# Designing a minibinder against a cupin domain protein

The target is an (S)-ureidoglycine aminohydrolase cupin domain-containing protein from Pseudomonadota.

Target sequence: MSNLQQAAAVLANPPSFVDLRQFARDKSLGIVVTTSAGEDRFLSSRRILDWAPGLVTAGVITLEAGSGSVQSLPADEFIIVNEGSLTLTQQGSTLTLGPNQSAVLKHGAAFTWSAQGPVSLIFTRYNKSQAGDGAIVPIQENPEMGPSAGGPLAELLLTPAPVCRNYTDYRSADGEFTCGTWDSTPYTRRAMFFRHMELMHLLEGSVTFVDEAGRSGTFSEGDIFLIEQRASCSWESREQVAKVYVIYRPA

Starting minibinder: MTIDELLEEQKEIVREKIREFKNTEEFEEFLERLLNDLMAKYEGFDQDSYDQMFYIFLELYRKYLEENQ

The two are predicted to dock like this:
Amino acid sequence: MSNLQQAAAVLANPPSFVDLRQFARDKSLGIVVTTSAGEDRFLSSRRILDWAPGLVTAGVITLEAGSGSVQSLPADEFIIVNEGSLTLTQQGSTLTLGPNQSAVLKHGAAFTWSAQGPVSLIFTRYNKSQAGDGAIVPIQENPEMGPSAGGPLAELLLTPAPVCRNYTDYRSADGEFTCGTWDSTPYTRRAMFFRHMELMHLLEGSVTFVDEAGRSGTFSEGDIFLIEQRASCSWESREQVAKVYVIYRPA
Amino acid sequence: MTIDELLEEQKEIVREKIREFKNTEEFEEFLERLLNDLMAKYEGFDQDSYDQMFYIFLELYRKYLEENQ
Repeated sequence: MSNLQQAAAVLANPPSFVDLRQFARDKSLGIVVTTSAGEDRFLSSRRILDWAPGLVTAGVITLEAGSGSVQSLPADEFIIVNEGSLTLTQQGSTLTLGPNQSAVLKHGAAFTWSAQGPVSLIFTRYNKSQAGDGAIVPIQENPEMGPSAGGPLAELLLTPAPVCRNYTDYRSADGEFTCGTWDSTPYTRRAMFFRHMELMHLLEGSVTFVDEAGRSGTFSEGDIFLIEQRASCSWESREQVAKVYVIYRPA
Repeated sequence: MTIDELLEEQKEIVREKIREFKNTEEFEEFLERLLNDLMAKYEGFDQDSYDQMFYIFLELYRKYLEENQ
């Protein structure tokens, strides 16, 4: 496919899945956020995906060694450390996130941060969130899982039904923004329409998605990626899969 | 009742009501109400069930429209 054909295809059929580690590495992608002078680097050092306006912003935060202070976080945010380490302090309690560790920072959160070297964070912001208690909620990668009631329906399955499990660390007051962990035995299902956006950080295994435009993506343990709202994708996993998820679902 | 069994029951309800809608937007609004009610009612019905049924019922509506042009 020529560069011209490839560019035309991208414009006519937006991608269904985005590799967020690649987005973080390629500083030429996305939109650099412009903020007020004097705003803390946690809020001002951001680059976001250039996609249609919506209720979720996704992108990367870049910090150098140093420290800073956020007086009131303007929305619910999920963060995951792509590179480096970040220490968050709130009312004397500390949380240190190393590579691939994640947390939700609630709307209204006041905290300080410190870093002993460069830090790259991947984030999603729920723009319609309401201020709450301002807590910082670590995401558990290996929680005590319960059965996931949903699982793939037989009508969509191409293989025997899997056993799926779930744990939710955070759910917004309106229920539209949720973060947690999930795992599943292998399965394949045919394409279905995603009414939601979902960020996934694969903790175990590998998944192949094929969208209705024929684009294919295979993501493996360690990858951080996003399925765009209104994508239509199949799922194929041939081994146990575990993930951290961030889901936005409009009402 | 399993979620698969619930799907079969709801398909029958949807087929009976499918003629009542002027357009896709009205049908989708009906689906949202139906599926939110199921999620409130059935302990085993979660977001994944919701999205899968929404898709399946939208397929039924598209077939209905094609057959009744």

Every structure and outcome here comes from computational prediction, and none is measured in an assay.

## The third helix and the loop before it

What does Gln47Lys/Tyr55Met/Glu59Trp do in the binder's third helix? It is predicted to diminish binding. Lys47 still lies against the target's Arg249, bringing like charges together. Met55 gives up the tyrosine's contact with target Leu156 and reaches Ser232, while Trp59 loses the salt bridge to target Arg190 and finds no steady partner. The charge changes are plausible culprits, but the starting design remains the parent either way.

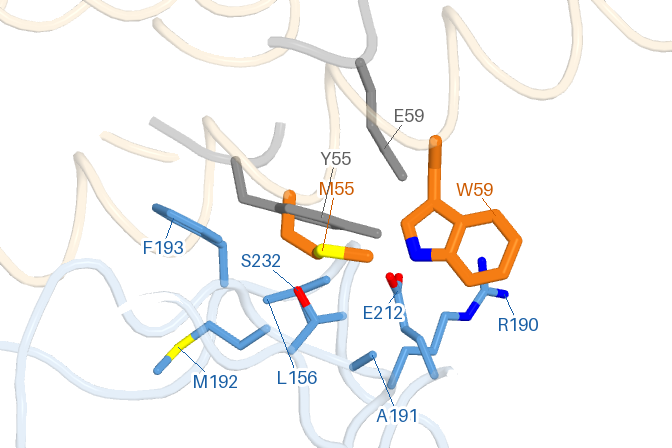
Tyr55Met/Glu59Trp near target Leu156, Arg190, Met192 and Phe193, with old side chains gray, new ones orange and target residues blue. In every panel, a dashed line is a polar contact in that particular model; the text goes by what most predictions agree on, which may be fewer bonds.

How about Met39Arg/Asp46Ser, in the second helix and the following loop? This pair comes out ahead in the prediction and becomes the parent. Arg39 grazes target Ala251, where methionine had no steady contact. Ser46 rests against target Ala149, whereas aspartate hydrogen-bonded to the Gly150 backbone, and the binder's Asp51 loses its hydrogen bond to target His196. These contacts do not explain the gain.

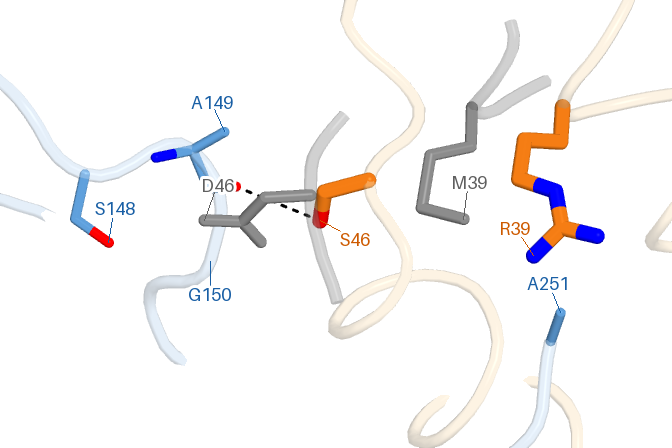
Met39Arg/Asp46Ser with target Ala149, Gly150 and Ala251.

What if one third-helix side chain grows and another shrinks, as in Met53Phe/Tyr55Ala? The design is predicted to bind far better, and both replacements are carried forward. Phe53 settles against target Leu153, which methionine only brushed. Ala55 gives up the tyrosine's hydrogen bond to the target's Ala191 backbone but still meets Met192 and Phe193.

Elsewhere, a few contacts fade, including that of the binder's Ser46, while its Phe54 reaches Phe193, Glu28 pairs with Arg230 and Asp48 hydrogen-bonds to the Gly150 backbone. Less bulk at 55 and more at 53 may seat the helix better, though neither is tested alone.

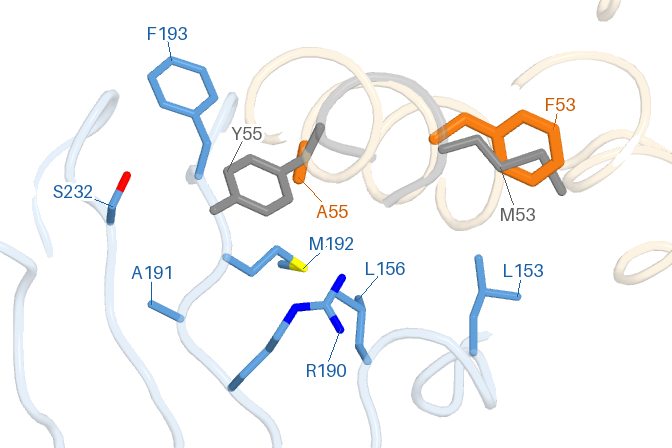
Met53Phe/Tyr55Ala with target Leu153, Ala191, Met192 and Phe193.

Does Leu35Ile/Asn36Lys, back in the second helix, make a difference? Predicted binding is about the same, so the parent stays. Neither leucine nor isoleucine at 35 holds a target contact, and Lys36 only skims target Ala251, which asparagine did not steadily reach. A salt bridge appears between the binder's Glu32 and target Arg195, with no evident net benefit.

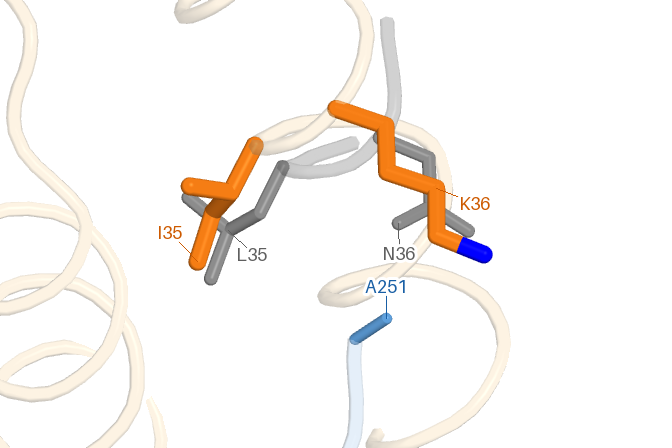
Leu35Ile/Asn36Lys with target Ala251.

## Around the target's Phe193 and Arg195

What happens with Phe54His/Leu58Phe, a turn apart on the third helix? It comes out behind in the prediction and is dropped. Both original residues touch target Phe193. His54 keeps only the contact with target Arg195, Phe58 has no steady partner, and the binder's Glu28 loses its salt bridge. Uncovering the hydrophobic ring of Phe193 is a likely cost.

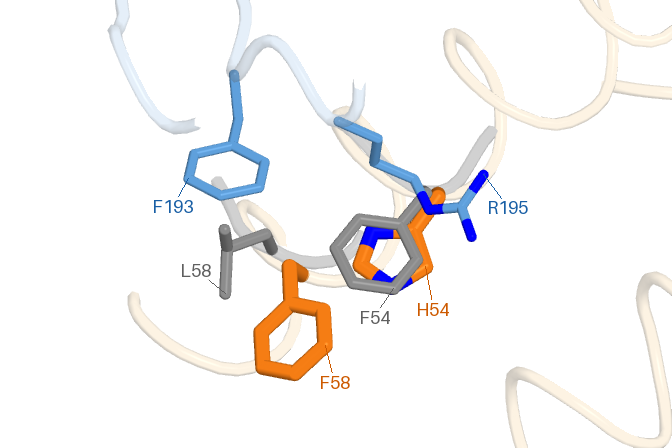
Phe54His/Leu58Phe with target Phe193 and Arg195.

And Phe54Tyr/Glu59Asp, on the same helix? The prediction is essentially unchanged, and so is the parent. Tyr54 covers target Phe193 and Arg195 as phenylalanine does, and the shorter Asp59 still pairs with target Arg190. Preserving a six-membered aromatic ring at one position and a negative charge at the other seems sufficient.

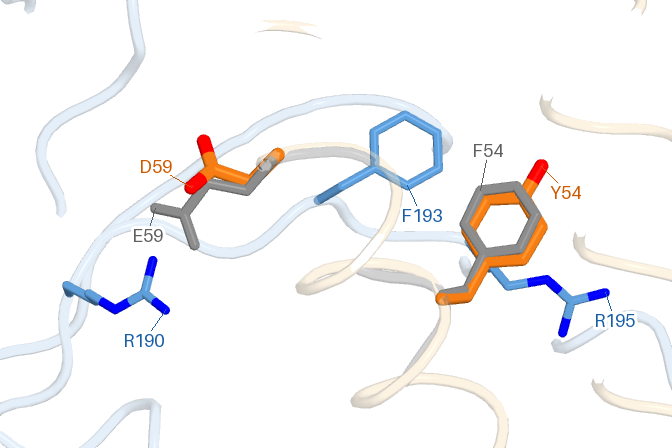
Phe54Tyr/Glu59Asp with target Arg190, Phe193 and Arg195.

What if an acid moves along the helix, through Asp51Gln/Phe54Glu? This variant is predicted to bind far worse and is discarded. Asp51 forms salt bridges with target Arg195 and Arg249, whereas neutral Gln51 turns to Met192 and hydrogen-bonds to His196. Glu54 pairs with Arg195 but leaves Phe193. The binder shifts, and its Glu28 and Tyr50 lose their partners. The new salt bridge apparently cannot repay the loss of the ring and the original charge pairing.

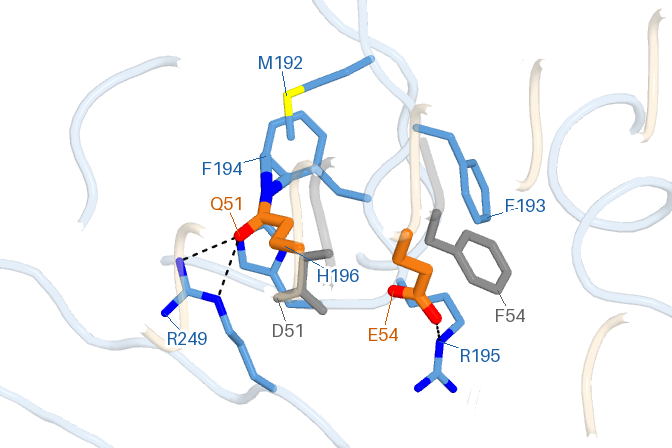
Asp51Gln/Phe54Glu with target Phe193, Arg195, His196 and Arg249.

How does Arg39Lys/Leu58Met, across the second and third helices, fare? It is predicted to diminish binding, leaving the parent in place. Lys39 loses the arginine's faint touch on target Ala251, while Met58 meets Phe193 as leucine does. Flexible methionine may fit less snugly, but the contacts offer little explanation.

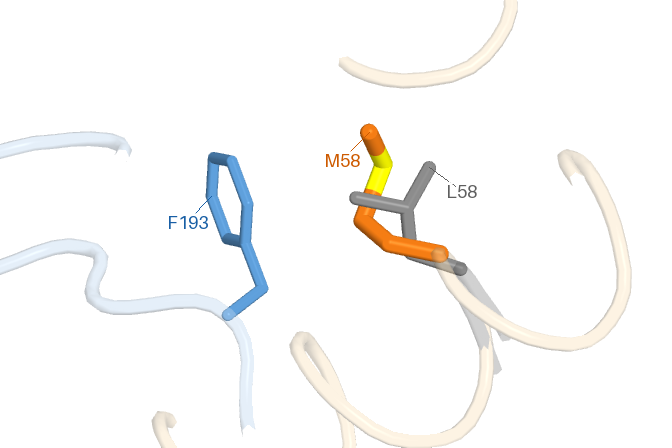
Leu58Met with target Phe193.

## The first helix and the charged contacts

What comes of Leu7Glu/Glu28Asp, in the first and second helices? It falls far behind in the prediction and is not kept. No reliable bound arrangement emerges, so only the parent's contacts can guide us. There, Leu7 lies against target Glu155, which a glutamate could repel. Glu28 pairs with target Arg230, which a shorter aspartate might struggle to reach.

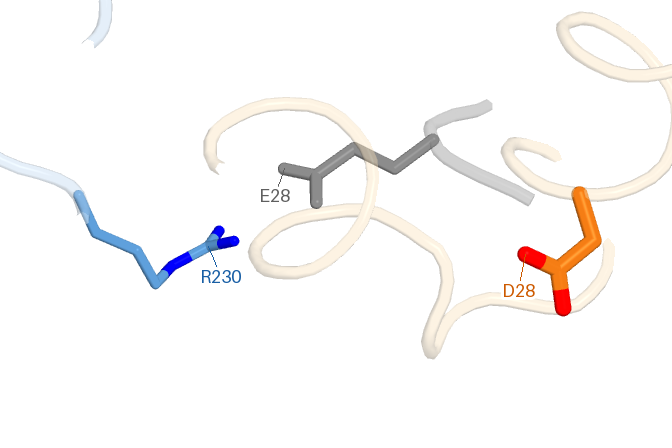
Glu28Asp with target Arg230, the variant laid onto the parent's pose.

Does the opposite charge fare differently in Leu7Arg/Asp48Tyr, which also alters the third helix? It too is predicted to bind far worse and is dropped. Again the binder cannot be placed with confidence. In the parent, Asp48 hydrogen-bonds to the target's Gly150 backbone and pairs with Arg249, and bulky, neutral tyrosine is a poor substitute. Arginine could in principle pair with target Glu155, but may lack the leucine's hydrophobic fit.

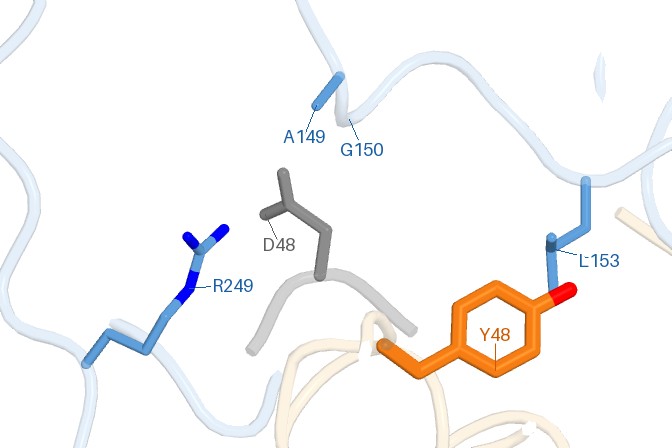
Asp48Tyr with target Gly150 and Arg249, the variant laid onto the parent's pose.

What about the branched side chains of Gln47Val/Phe53Ile in the third helix? The design comes out behind in the prediction, and the parent stands. Val47 still touches target Arg249 but loses the glutamine's contact with Ala251 and its hydrogen bond to the Pro250 backbone. Ile53 scarcely reaches target Leu153, and the binder's Asp48 loses its hydrogen bond. Both new side chains may be too short to do the old jobs.

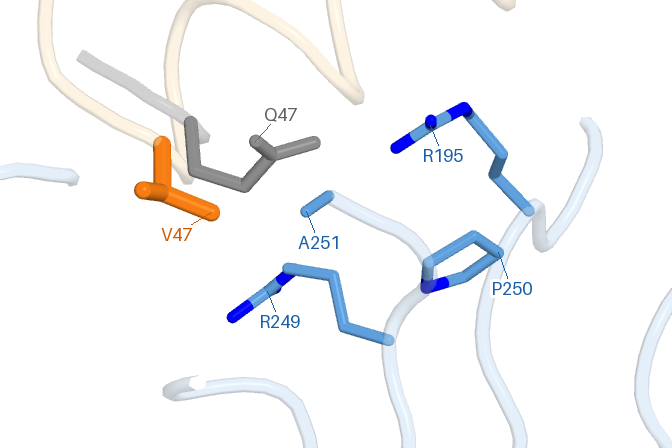
Gln47Val with target Arg249, Pro250 and Ala251.

What does Asn36Lys/Gln47Asp/Ser49Val bring to the second and third helices? It is predicted to boost binding, and all three replacements enter the parent. Asp47 also gives up the Pro250 hydrogen bond, but it stays against target Arg249 and gains a salt bridge to Arg171. Val49, like serine, has no steady target contact. Lys36 again skims target Ala251, and the binder's Glu32 again pairs with Arg195. Since those features brought no net gain earlier, an acid among the target's arginines is the likeliest explanation, though it is not isolated.

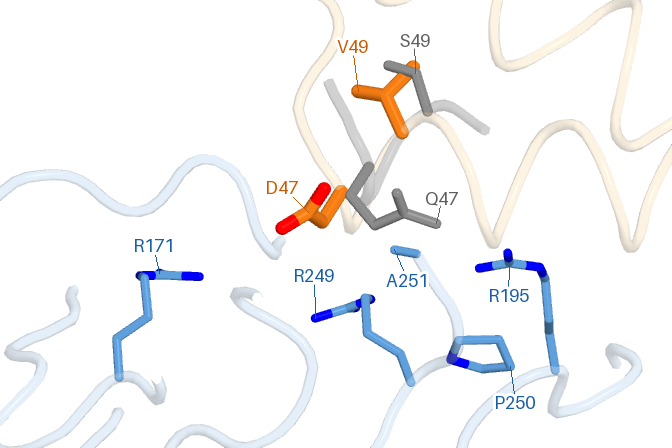
Gln47Asp/Ser49Val with target Arg171, Arg249 and Pro250.

## The target's Leu153 loop and arginine cluster

How does Lys11Arg/Phe54Ile, in the first and third helices, compare with the new parent? It is predicted to diminish binding sharply and is set aside. Arg11 preserves the lysine's salt bridge to target Glu155. Ile54 keeps target Arg195 but loses Phe193, as histidine and glutamate did, and the binder's Glu32 loses its salt bridge. Hydrophobicity alone seems insufficient at 54, where a broad ring can span both target residues.

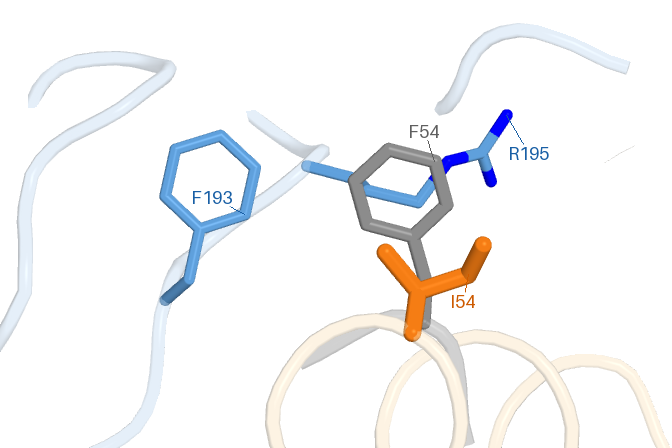
Phe54Ile with target Phe193 and Arg195.

And Leu7His/Tyr50Phe/Phe53Asp, in those same helices? The variant is predicted to bind far worse, so it goes no further. Its position on the target is uncertain. In the parent, the binder's Leu7 meets Glu155, Tyr50 meets Arg195 and Phe53 meets Leu153. Phe50 retains a ring, but His7 is more polar than leucine and Asp53 would put a charge against a hydrophobic side chain. Either could be damaging.

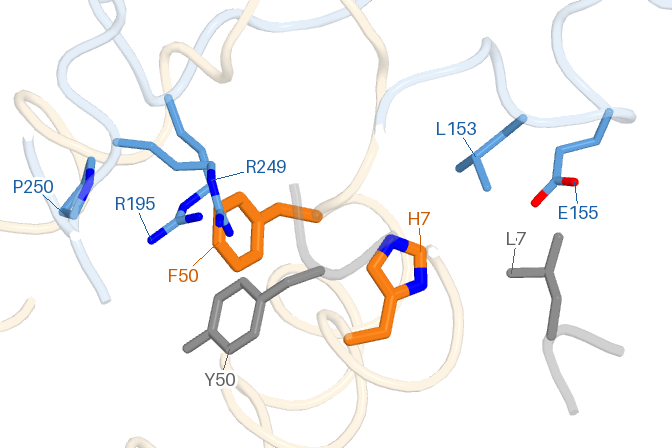
Leu7His/Tyr50Phe with target Glu155 and Arg195.

What follows from slightly larger side chains in those helices, with Asp4Glu/Phe53Tyr? The prediction comes out about level, and the parent is retained. Where aspartate just brushes target Ala154, Glu4 hydrogen-bonds to its backbone and also reaches Leu153. Tyr53 meets Leu153 as phenylalanine does. The ring appears to tolerate a hydroxyl, and the added first-helix contacts bring no visible advantage.

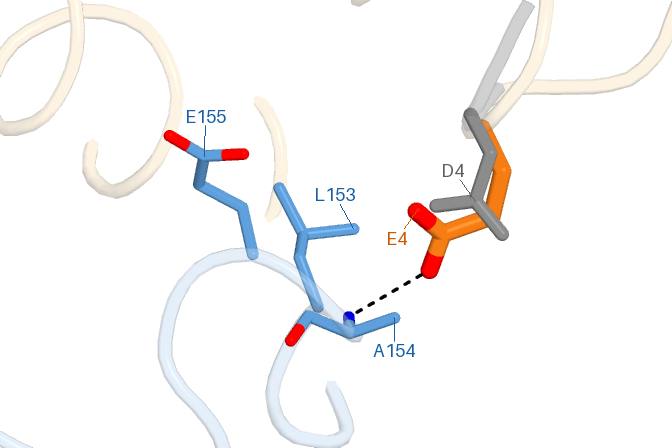
Asp4Glu with target Leu153, Ala154 and Glu155.

Can aromatic rings stand in for third-helix acids, as in Asp47Tyr/Asp51Trp? This design is predicted to bind worse and is not adopted. Tyr47 loses the salt bridge to target Arg171 and only grazes Arg249. Trp51 lies against target Arg195, Arg249 and Pro250 but cannot form the aspartate's salt bridges, and the binder's Tyr50 loses Arg195. Rings can stack on arginines, yet this cluster seems to prefer negative charge.

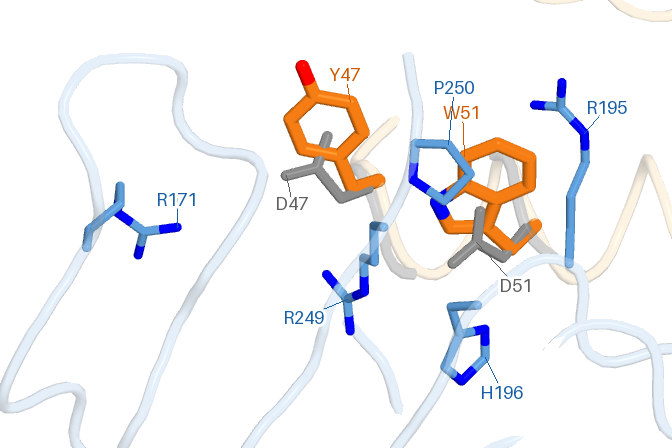
Asp47Tyr/Asp51Trp with target Arg171, Arg195 and Arg249.

## The whole interface

The best design carries Asn36Lys/Met39Arg/Asp46Ser/Gln47Asp/Ser49Val/Met53Phe/Tyr55Ala. It is predicted to bind far better than the starting design, with a confidently modelled interface.

Final sequence: MTIDELLEEQKEIVREKIREFKNTEEFEEFLERLLKDLRAKYEGFSDDVYDQFFAIFLELYRKYLEENQ

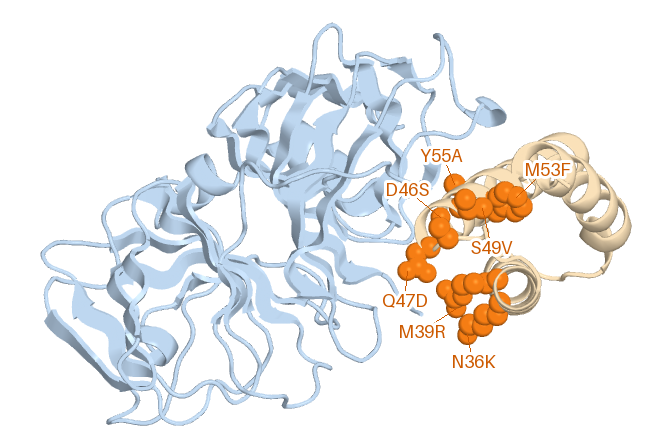
The final complex, with the target pale blue, the binder pale orange and side chains that differ from the start as orange spheres.

The predictions favor a binder whose third helix combines hydrophobic cover with well-placed acids. They favor phenylalanine or tyrosine at 53 against target Leu153, and at 54 across Phe193 and Arg195, supported by a small Ala55 and by Leu58. Aspartates at 47, 48 and 51 complement the target's Arg171, Arg195 and Arg249, and either acid at 59 can pair with Arg190.

The binder's Gln52 hydrogen-bonds to the target's Gly151 and Leu153 backbone, and its Ile56 meets Glu155 and Leu156, though neither is varied. Around this core, the binder's Leu7 and Lys11 engage Glu155, while its Glu28, Glu32 and Arg62 pair with Arg230, Arg195 and Glu212, respectively.

Because replacements come in groups, the cautions are inferences. The predictions disfavor losing the six-membered rings at 53 and 54, neutralizing the acids that face the target's arginines, and putting polar or charged residues at 7.